Mutating a minibinder against a Larkinella ABM domain-containing protein

The target is an ABM domain-containing protein from Larkinella.

Target sequence: MYARTLEGGLRAEAHSDATTYFRLSIGPALRQQPGFLHGQLLANSVTNQCLLLTVWETQADRQAADASRSLQTLLGHLQHYCSQPLVSTDYQLNAQVS

Starting binder: PSLLEKLLAQADKTGAEEGLEPEAVAFIKKHMRRIEAYAKEKGMTKEETEADLAESFRVALFFIILNHKLKMAQ

Computed backbone of the complex, before any changes:
């Protein structure tokens, strides 16, 4: 399994709207991507730091998502809710406990 | 009317035609206003702002409608 994170800072007043944007637009777009497993939007209510975590079956699936113009447009527009730029990082998911 | 005003009216029209929840229509309108506010904060040109509004509206609304239709098909 492979993961990508987008990390940044939400505007203090934007937590609810960013969450709604994730639920109504980003989430559905992610679910249409081959190999997408699950995603989470995390935020710290004190610091406004945020993390969008996406998990994928394979590295190829995660990389192929970069070619989806519609998904990349939606992810790019998340920064309209941010006071800090979003930074992406790729990870191999080595262990998971649930 | 401005492009923003046209898109807000289109959101109401499309929401009614597709049977979207009032909360989804209200959200897409807030999203469009957030994009315009962002453009002003960043000093974007009118042309850049309008391109961003149009693209965001089309893509965001498409997935709102898709998700709604999939839920209705269950």
């Amino acid at each position: 399994m492979y993961a990508r994170t987008l990390e940044g800072g939400l505007r203090a007043e934007a937590h609810s709207d960013a969450t709604t944007y994730f639920r109504l637009s980003i989430g559905p777009a992610l679910r249409q991507q081959p190999g997408f497993l699950h995603g989470q939007l995390l935020a710290n209510s004190v610091t406004n730091q945020c993390l969008l975590l996406t998990v994928w079956e394979t590295q190829a699936d995660r990389q192929a998502a970069d070619a989806s113009r519609s998904l990349q447009t939606l992810l790019g527009h998340l920064q309209h809710y941010c006071s800090q730029p979003l930074v992406s990082t790729d990870y191999q998911l080595n262990a998971q406990v649930s | 009317p401005s492009l923003l005003e046209k898109l807000l009216a289109q959101a109401d029209k499309t929401g009614a035609e597709e049977g979207l929840e009032p909360e989804a229509v209200a959200f897409i309108k807030k999203h469009m206003r957030r994009i315009e506010a962002y453009a002003k904060e960043k000093g974007m040109t009118k042309e850049e702002t309008e391109a961003d509004l149009a693209e965001s509206f089309r893509v965001a609304l498409f997935f709102i409608i898709l998700n709604h239709k999939l839920k209705m098909a269950q």

None of these binders has been made or tested, so every structure and binding effect here is a prediction.

Round 1 is Y38F, and its predicted consequence for complex formation is essentially nil. The binder's Tyr38, on helix 2, lies against target Gln79 and His80, and phenylalanine does the same. The ring appears to be enough without the hydroxyl. The starting design remains the parent.

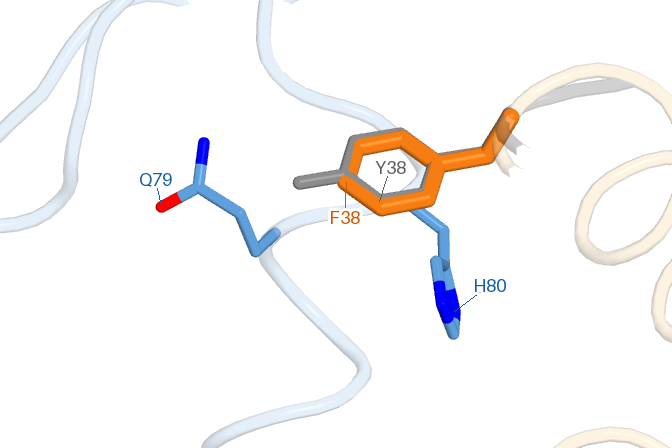
Y38F beside target Gln79 and His80, with the old side chain gray, the new one orange and target residues blue. In every panel, a dashed line is a polar contact in that particular model; only those that persist from model to model count as bonds in the text.

For R34W in round 2, the predicted affinity declines. Arg34, also on helix 2, sits close to the like-charged target Arg11, but it rests against His80 and Tyr81 and hydrogen bonds to the His80 backbone. Tryptophan removes the repulsion, reaches Glu13 and Ala14 and bonds to Asp17, while letting go of His80. The new contacts seem not to repay that loss, and Arg34 stays.

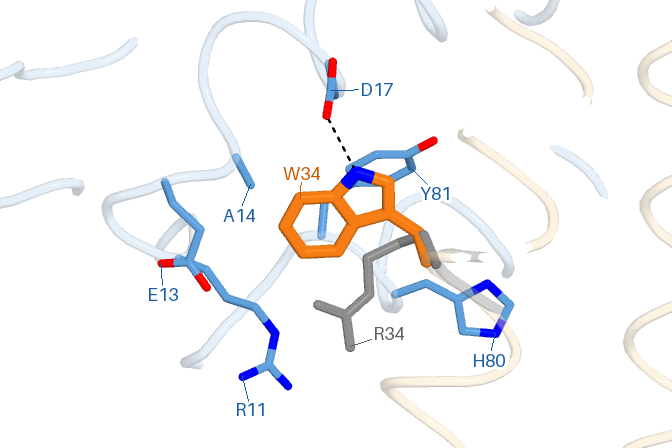
R34W with target Arg11, Glu13, Ala14, Asp17, His80 and Tyr81.

In round 3, modelled binding under I64W is badly impaired. Either side chain at this helix 3 position touches target Leu24. With tryptophan, however, binder Phe27 loses Leu24, Arg34 loses its contact with target Arg11, and Ala60 loses a backbone hydrogen bond to target Ser25. The large ring probably disturbs the fit around it, so the parent keeps isoleucine.

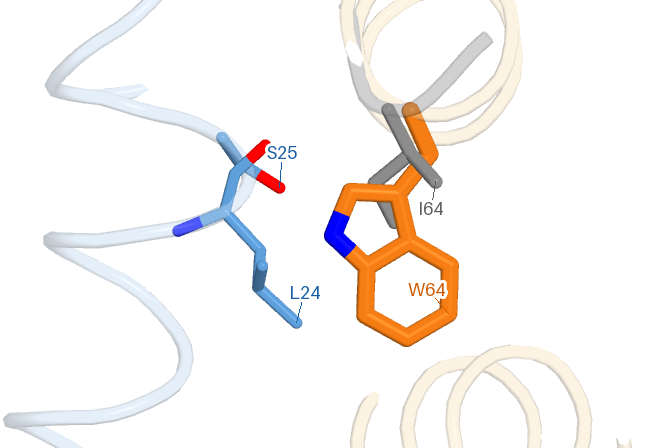
I64W with target Leu24 and Ser25.

Round 4, E41L+D52Q+E55Q, leaves the binder's predicted hold much looser than the parent's. Glu41 on helix 2 had a salt bridge to target Arg11, while on helix 3 Asp52 hydrogen bonded to target His77 and His80, and Glu55 to Thr73. With all three acids gone, the binder cannot be placed reliably. No single mutation can be blamed, and none is kept.

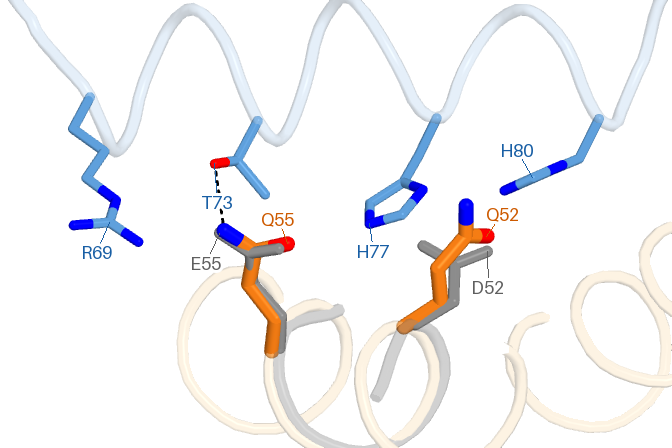
E55Q and D52Q with target Arg69, Thr73, His77 and His80.

Round 5 brings H31I, with a large predicted loss in complex formation. His31 on helix 2 nestles against target Tyr21 and Tyr81 and hydrogen bonds to the latter. Isoleucine offers neither a flat ring nor a polar atom, and the variant has no dependable binding position. That suggests His31 is an anchor, and it stays.

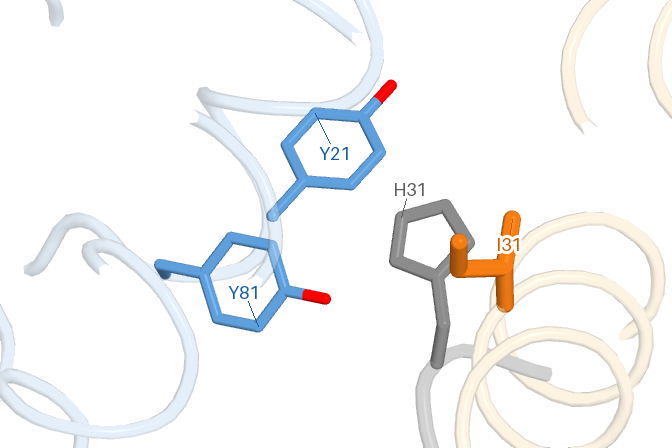
H31I with target Tyr21 and Tyr81.

For E55R in round 6, the computed affinity falls sharply. Arginine still touches target Thr73 but lacks the glutamate's hydrogen bond, and binder Arg34 loses its bond to the target's His80 backbone. Reversing the charge near target Arg69 may add repulsion too. Glu55 is retained.

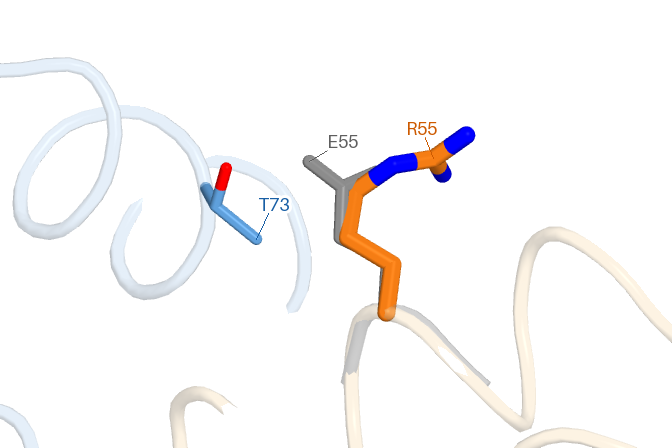
E55R with target Thr73.

Predicted binding under A60I, in round 7, is roughly preserved. Ala60 on helix 3 makes a backbone hydrogen bond to target Ser25, and isoleucine trades it for contact with Tyr21. Meanwhile binder Arg34 gains a salt bridge to target Asp17 but loses its His80 bond, and binder Phe27 slips off Leu24. The gains and losses apparently cancel, and the parent is unchanged.

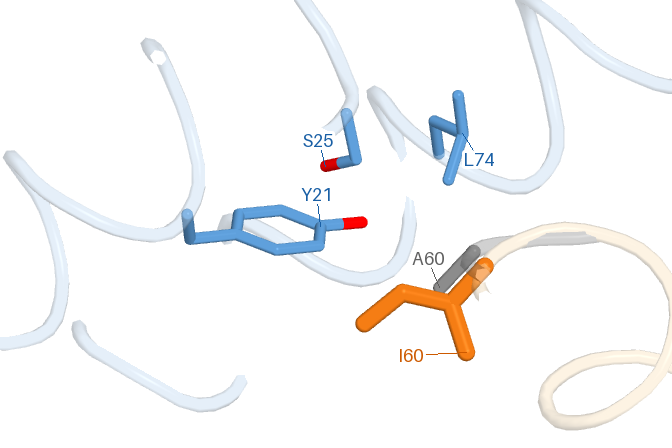
A60I with target Tyr21, Ser25 and Leu74.

Round 8, A60T, leaves the modelled hold tighter. Threonine reaches target Tyr21 as isoleucine does, yet keeps the backbone bond to Ser25. The smaller branched side chain seems to fill the space without upsetting its neighbours. This variant becomes the parent.

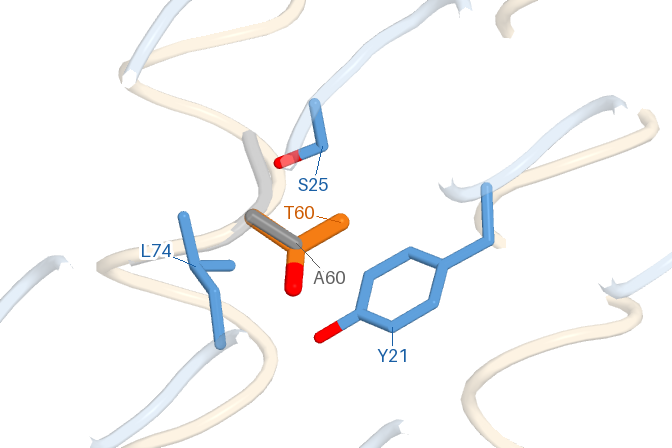
A60T with target Tyr21, Ser25 and Leu74.

Round 9 combines A24E+E55L+F63L, and the predicted consequence is a heavy loss. In the parent, Ala24 on helix 2 only grazes target Leu24, and Glu55 pairs with Arg69 as well as bonding to Thr73. Phe63 on helix 3 spreads across target Ser25, Pro28, Ala29, Ser70 and Leu74. The variant yields no trustworthy complex and is dropped. Shrinking that ring and removing the acid are both plausible causes, but the round cannot separate the three changes.

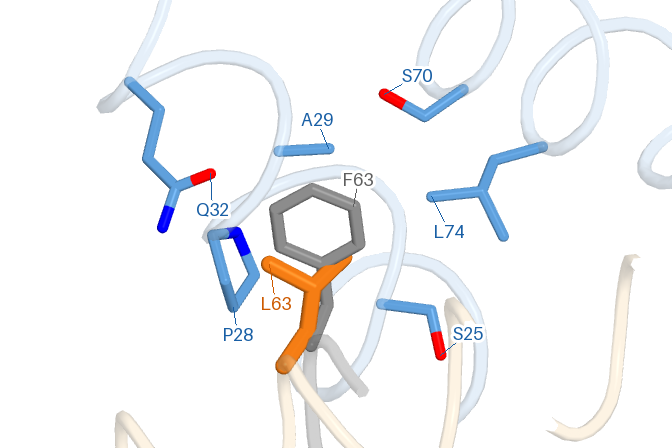
F63L with target Ser25, Pro28, Ala29, Gln32, Ser70 and Leu74.

For F27L+D52F+K71L in round 10, the expected affinity drops steeply. Phe27 on helix 2 had covered target Asp17, Thr20, Tyr21 and Leu24, Asp52 had bonded to His77 and His80, and Lys71 on helix 3 had no lasting target contact. Again the binder's placement is uncertain. The first two mutations are the likelier culprits, since they alter existing contacts, but all three are discarded.

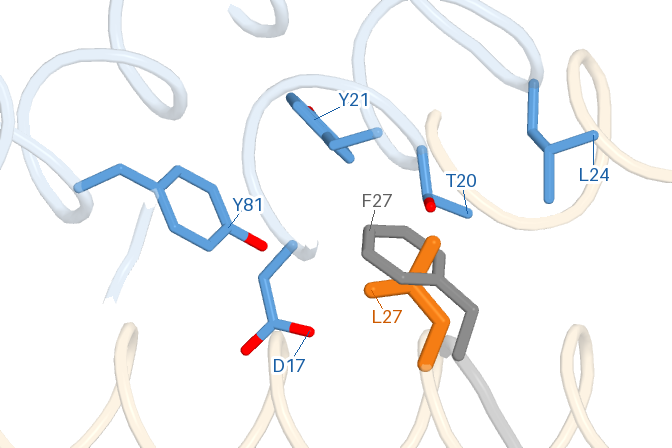
F27L with target Asp17, Thr20, Tyr21, Leu24 and Tyr81.

In round 11, predicted binding under L70E is improved. Leu70, near the end of helix 3, merely brushes target Gln32, whereas glutamate hydrogen bonds to it and forms a salt bridge with Arg31. An acid evidently suits this polar edge, enough to outweigh binder Val59 losing target Thr73 and binder Thr60 losing its Ser25 bond. Glu70 joins Thr60 in the parent.

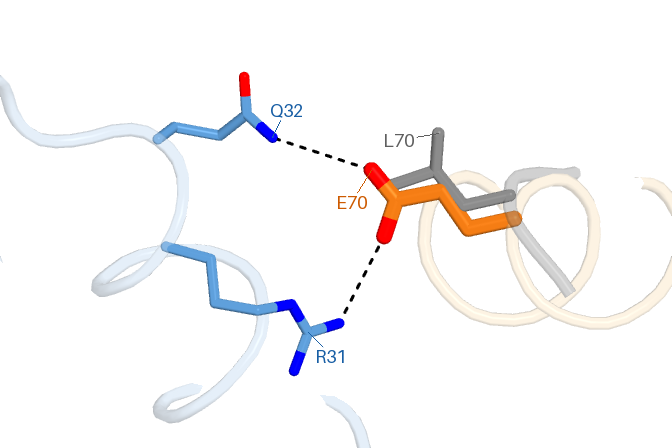
L70E with target Arg31 and Gln32.

Round 12, K30Q+H31N+E70H, leaves the computed hold far looser. The binder gives up the salt bridges from Lys30 to target Asp17 and from Glu70 to Arg31, along with His31's contacts to the two tyrosines. It shifts on the target, so that Gln30 bonds to Gln32, Asn31 meets Pro28 and the Leu24 backbone, and His70 finds no steady partner. Helix 2 also loses contacts with target Arg11, Gln79 and His80. The mutations may together remove what holds the binder in register, and the parent stands.

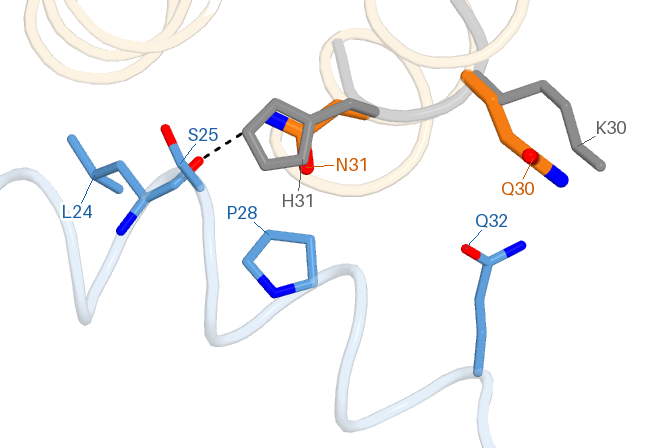
H31N and K30Q with target Leu24, Ser25, Pro28 and Gln32, the old binder laid onto the new pose.

Round 13 is E23D, which makes no real difference to predicted complex formation. Neither acid at this helix 2 position touches the target consistently in this comparison. Binder Tyr38 loses target Gln79 and binder Glu55 loses its bridge to Arg69, at little apparent cost. Glu23 stays.

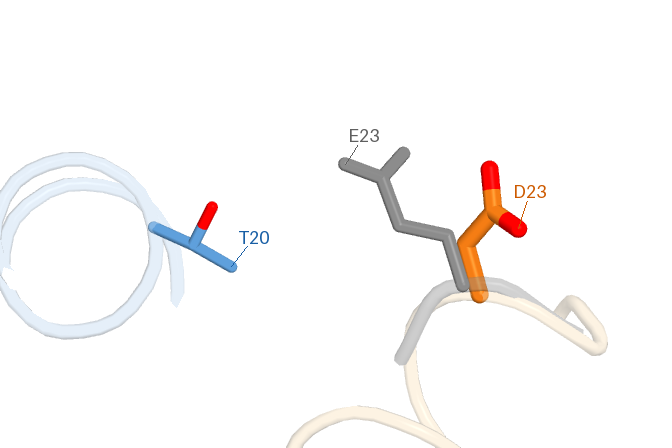
E23D with target Thr20.

For D52Y in round 14, the predicted affinity declines. The parent's Asp52 touches and hydrogen bonds to target His77, while tyrosine lies against both His77 and His80 and bonds to His80 instead. Binder Thr60 regains its Ser25 bond and binder Tyr38 loses Gln79. These contacts do not clearly explain the decline, and the parent keeps aspartate.

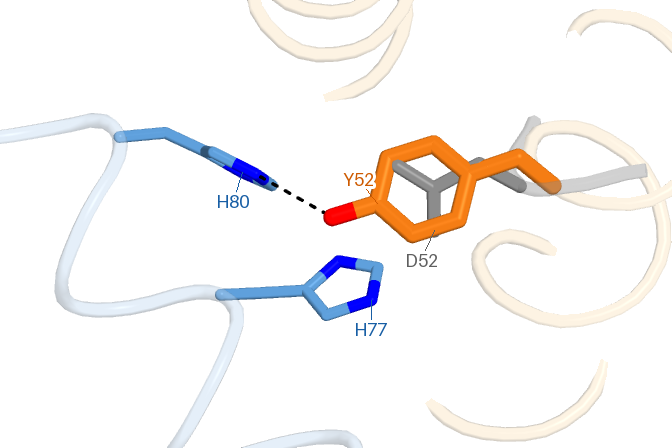
D52Y with target His77 and His80.

In round 15, modelled binding under I35S+D52Y+S56A is improved. On helix 2, Ser35 hydrogen bonds to target His80, which isoleucine only leaned on. On helix 3, Ala56 gives up the serine's bond to His77 and hardly reaches it, while Tyr52 makes the same contacts as in round 14. Binder Thr60 recovers its Ser25 bond, and binder Glu41 loses its bridge to Arg11. Since tyrosine alone is unfavorable, the two smaller neighbours may be making room for it, though neither is tried separately. All three mutations enter the parent.

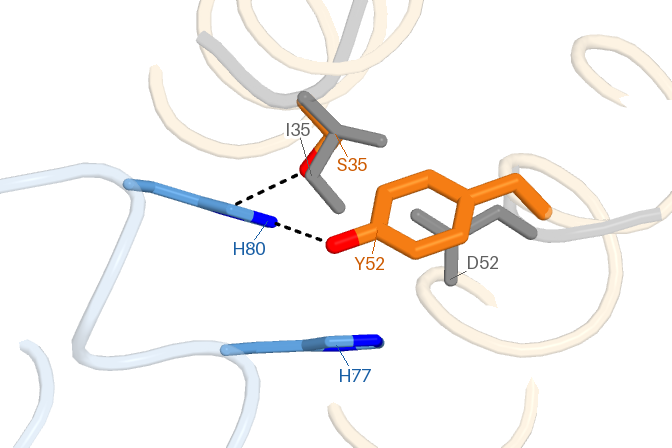
D52Y and I35S with target His77 and His80.

Round 16, A56Q, leaves the predicted hold much looser. Unlike alanine, glutamine bonds to target His77 and presses against both histidines. Binder Arg34, though, swaps its His80 backbone bond for a salt bridge to Asp17. Despite the added contacts, a long side chain probably crowds the site beside Tyr52, so Ala56 stays.

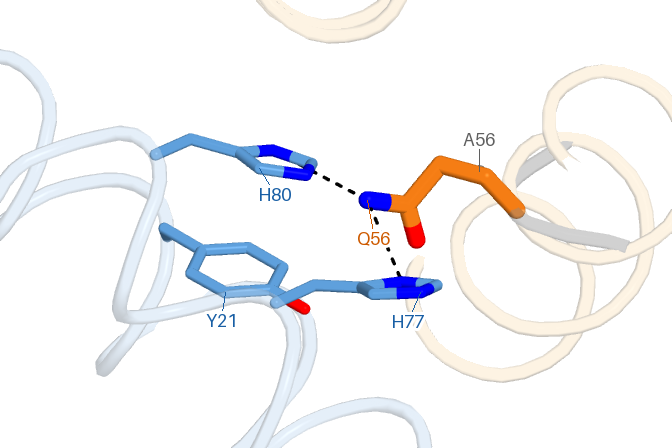
A56Q with target Tyr21, His77 and His80.

The best design overall is the round 15 variant, carrying I35S+D52Y+S56A+A60T+L70E. It is predicted to bind far better than the start, with a confidently modelled interface.

Final binder: PSLLEKLLAQADKTGAEEGLEPEAVAFIKKHMRRSEAYAKEKGMTKEETEAYLAEAFRVTLFFIILNHKEKMAQ

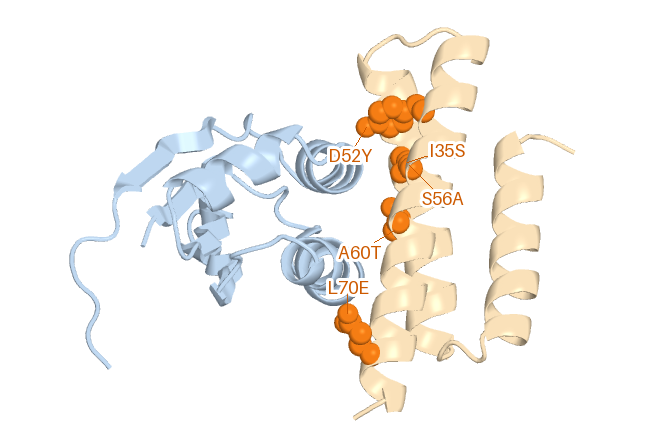
The final complex, with the target pale blue, the binder pale orange and the side chains that differ from the start as orange spheres.

The predictions favor a binder that lays helices 2 and 3 across the target's mostly helical face. At the centre, they favor His31 against target Tyr21 and Tyr81, a modest hydrophobe at binder position 64 against target Leu24, and threonine at binder position 60. The binder's Phe27 and Phe63 cover broad patches and look worth keeping, although each is only mutated alongside other residues.

Around target His77 and His80, the preferred binder residues are Arg34 bonding to the His80 backbone, either tyrosine or phenylalanine at 38, and Tyr52 accompanied by the small Ser35 and Ala56. At the polar edges, the models favor binder Glu55 by target Thr73 and binder Glu70 by Arg31 and Gln32, and they retain the salt bridge from binder Lys30 to target Asp17.

The changes predicted to hurt are tryptophan at binder position 34 or 64, isoleucine at 31, arginine at 55, tyrosine at 52 on its own, glutamine at 56 next to that tyrosine, and removing several charged contacts at once.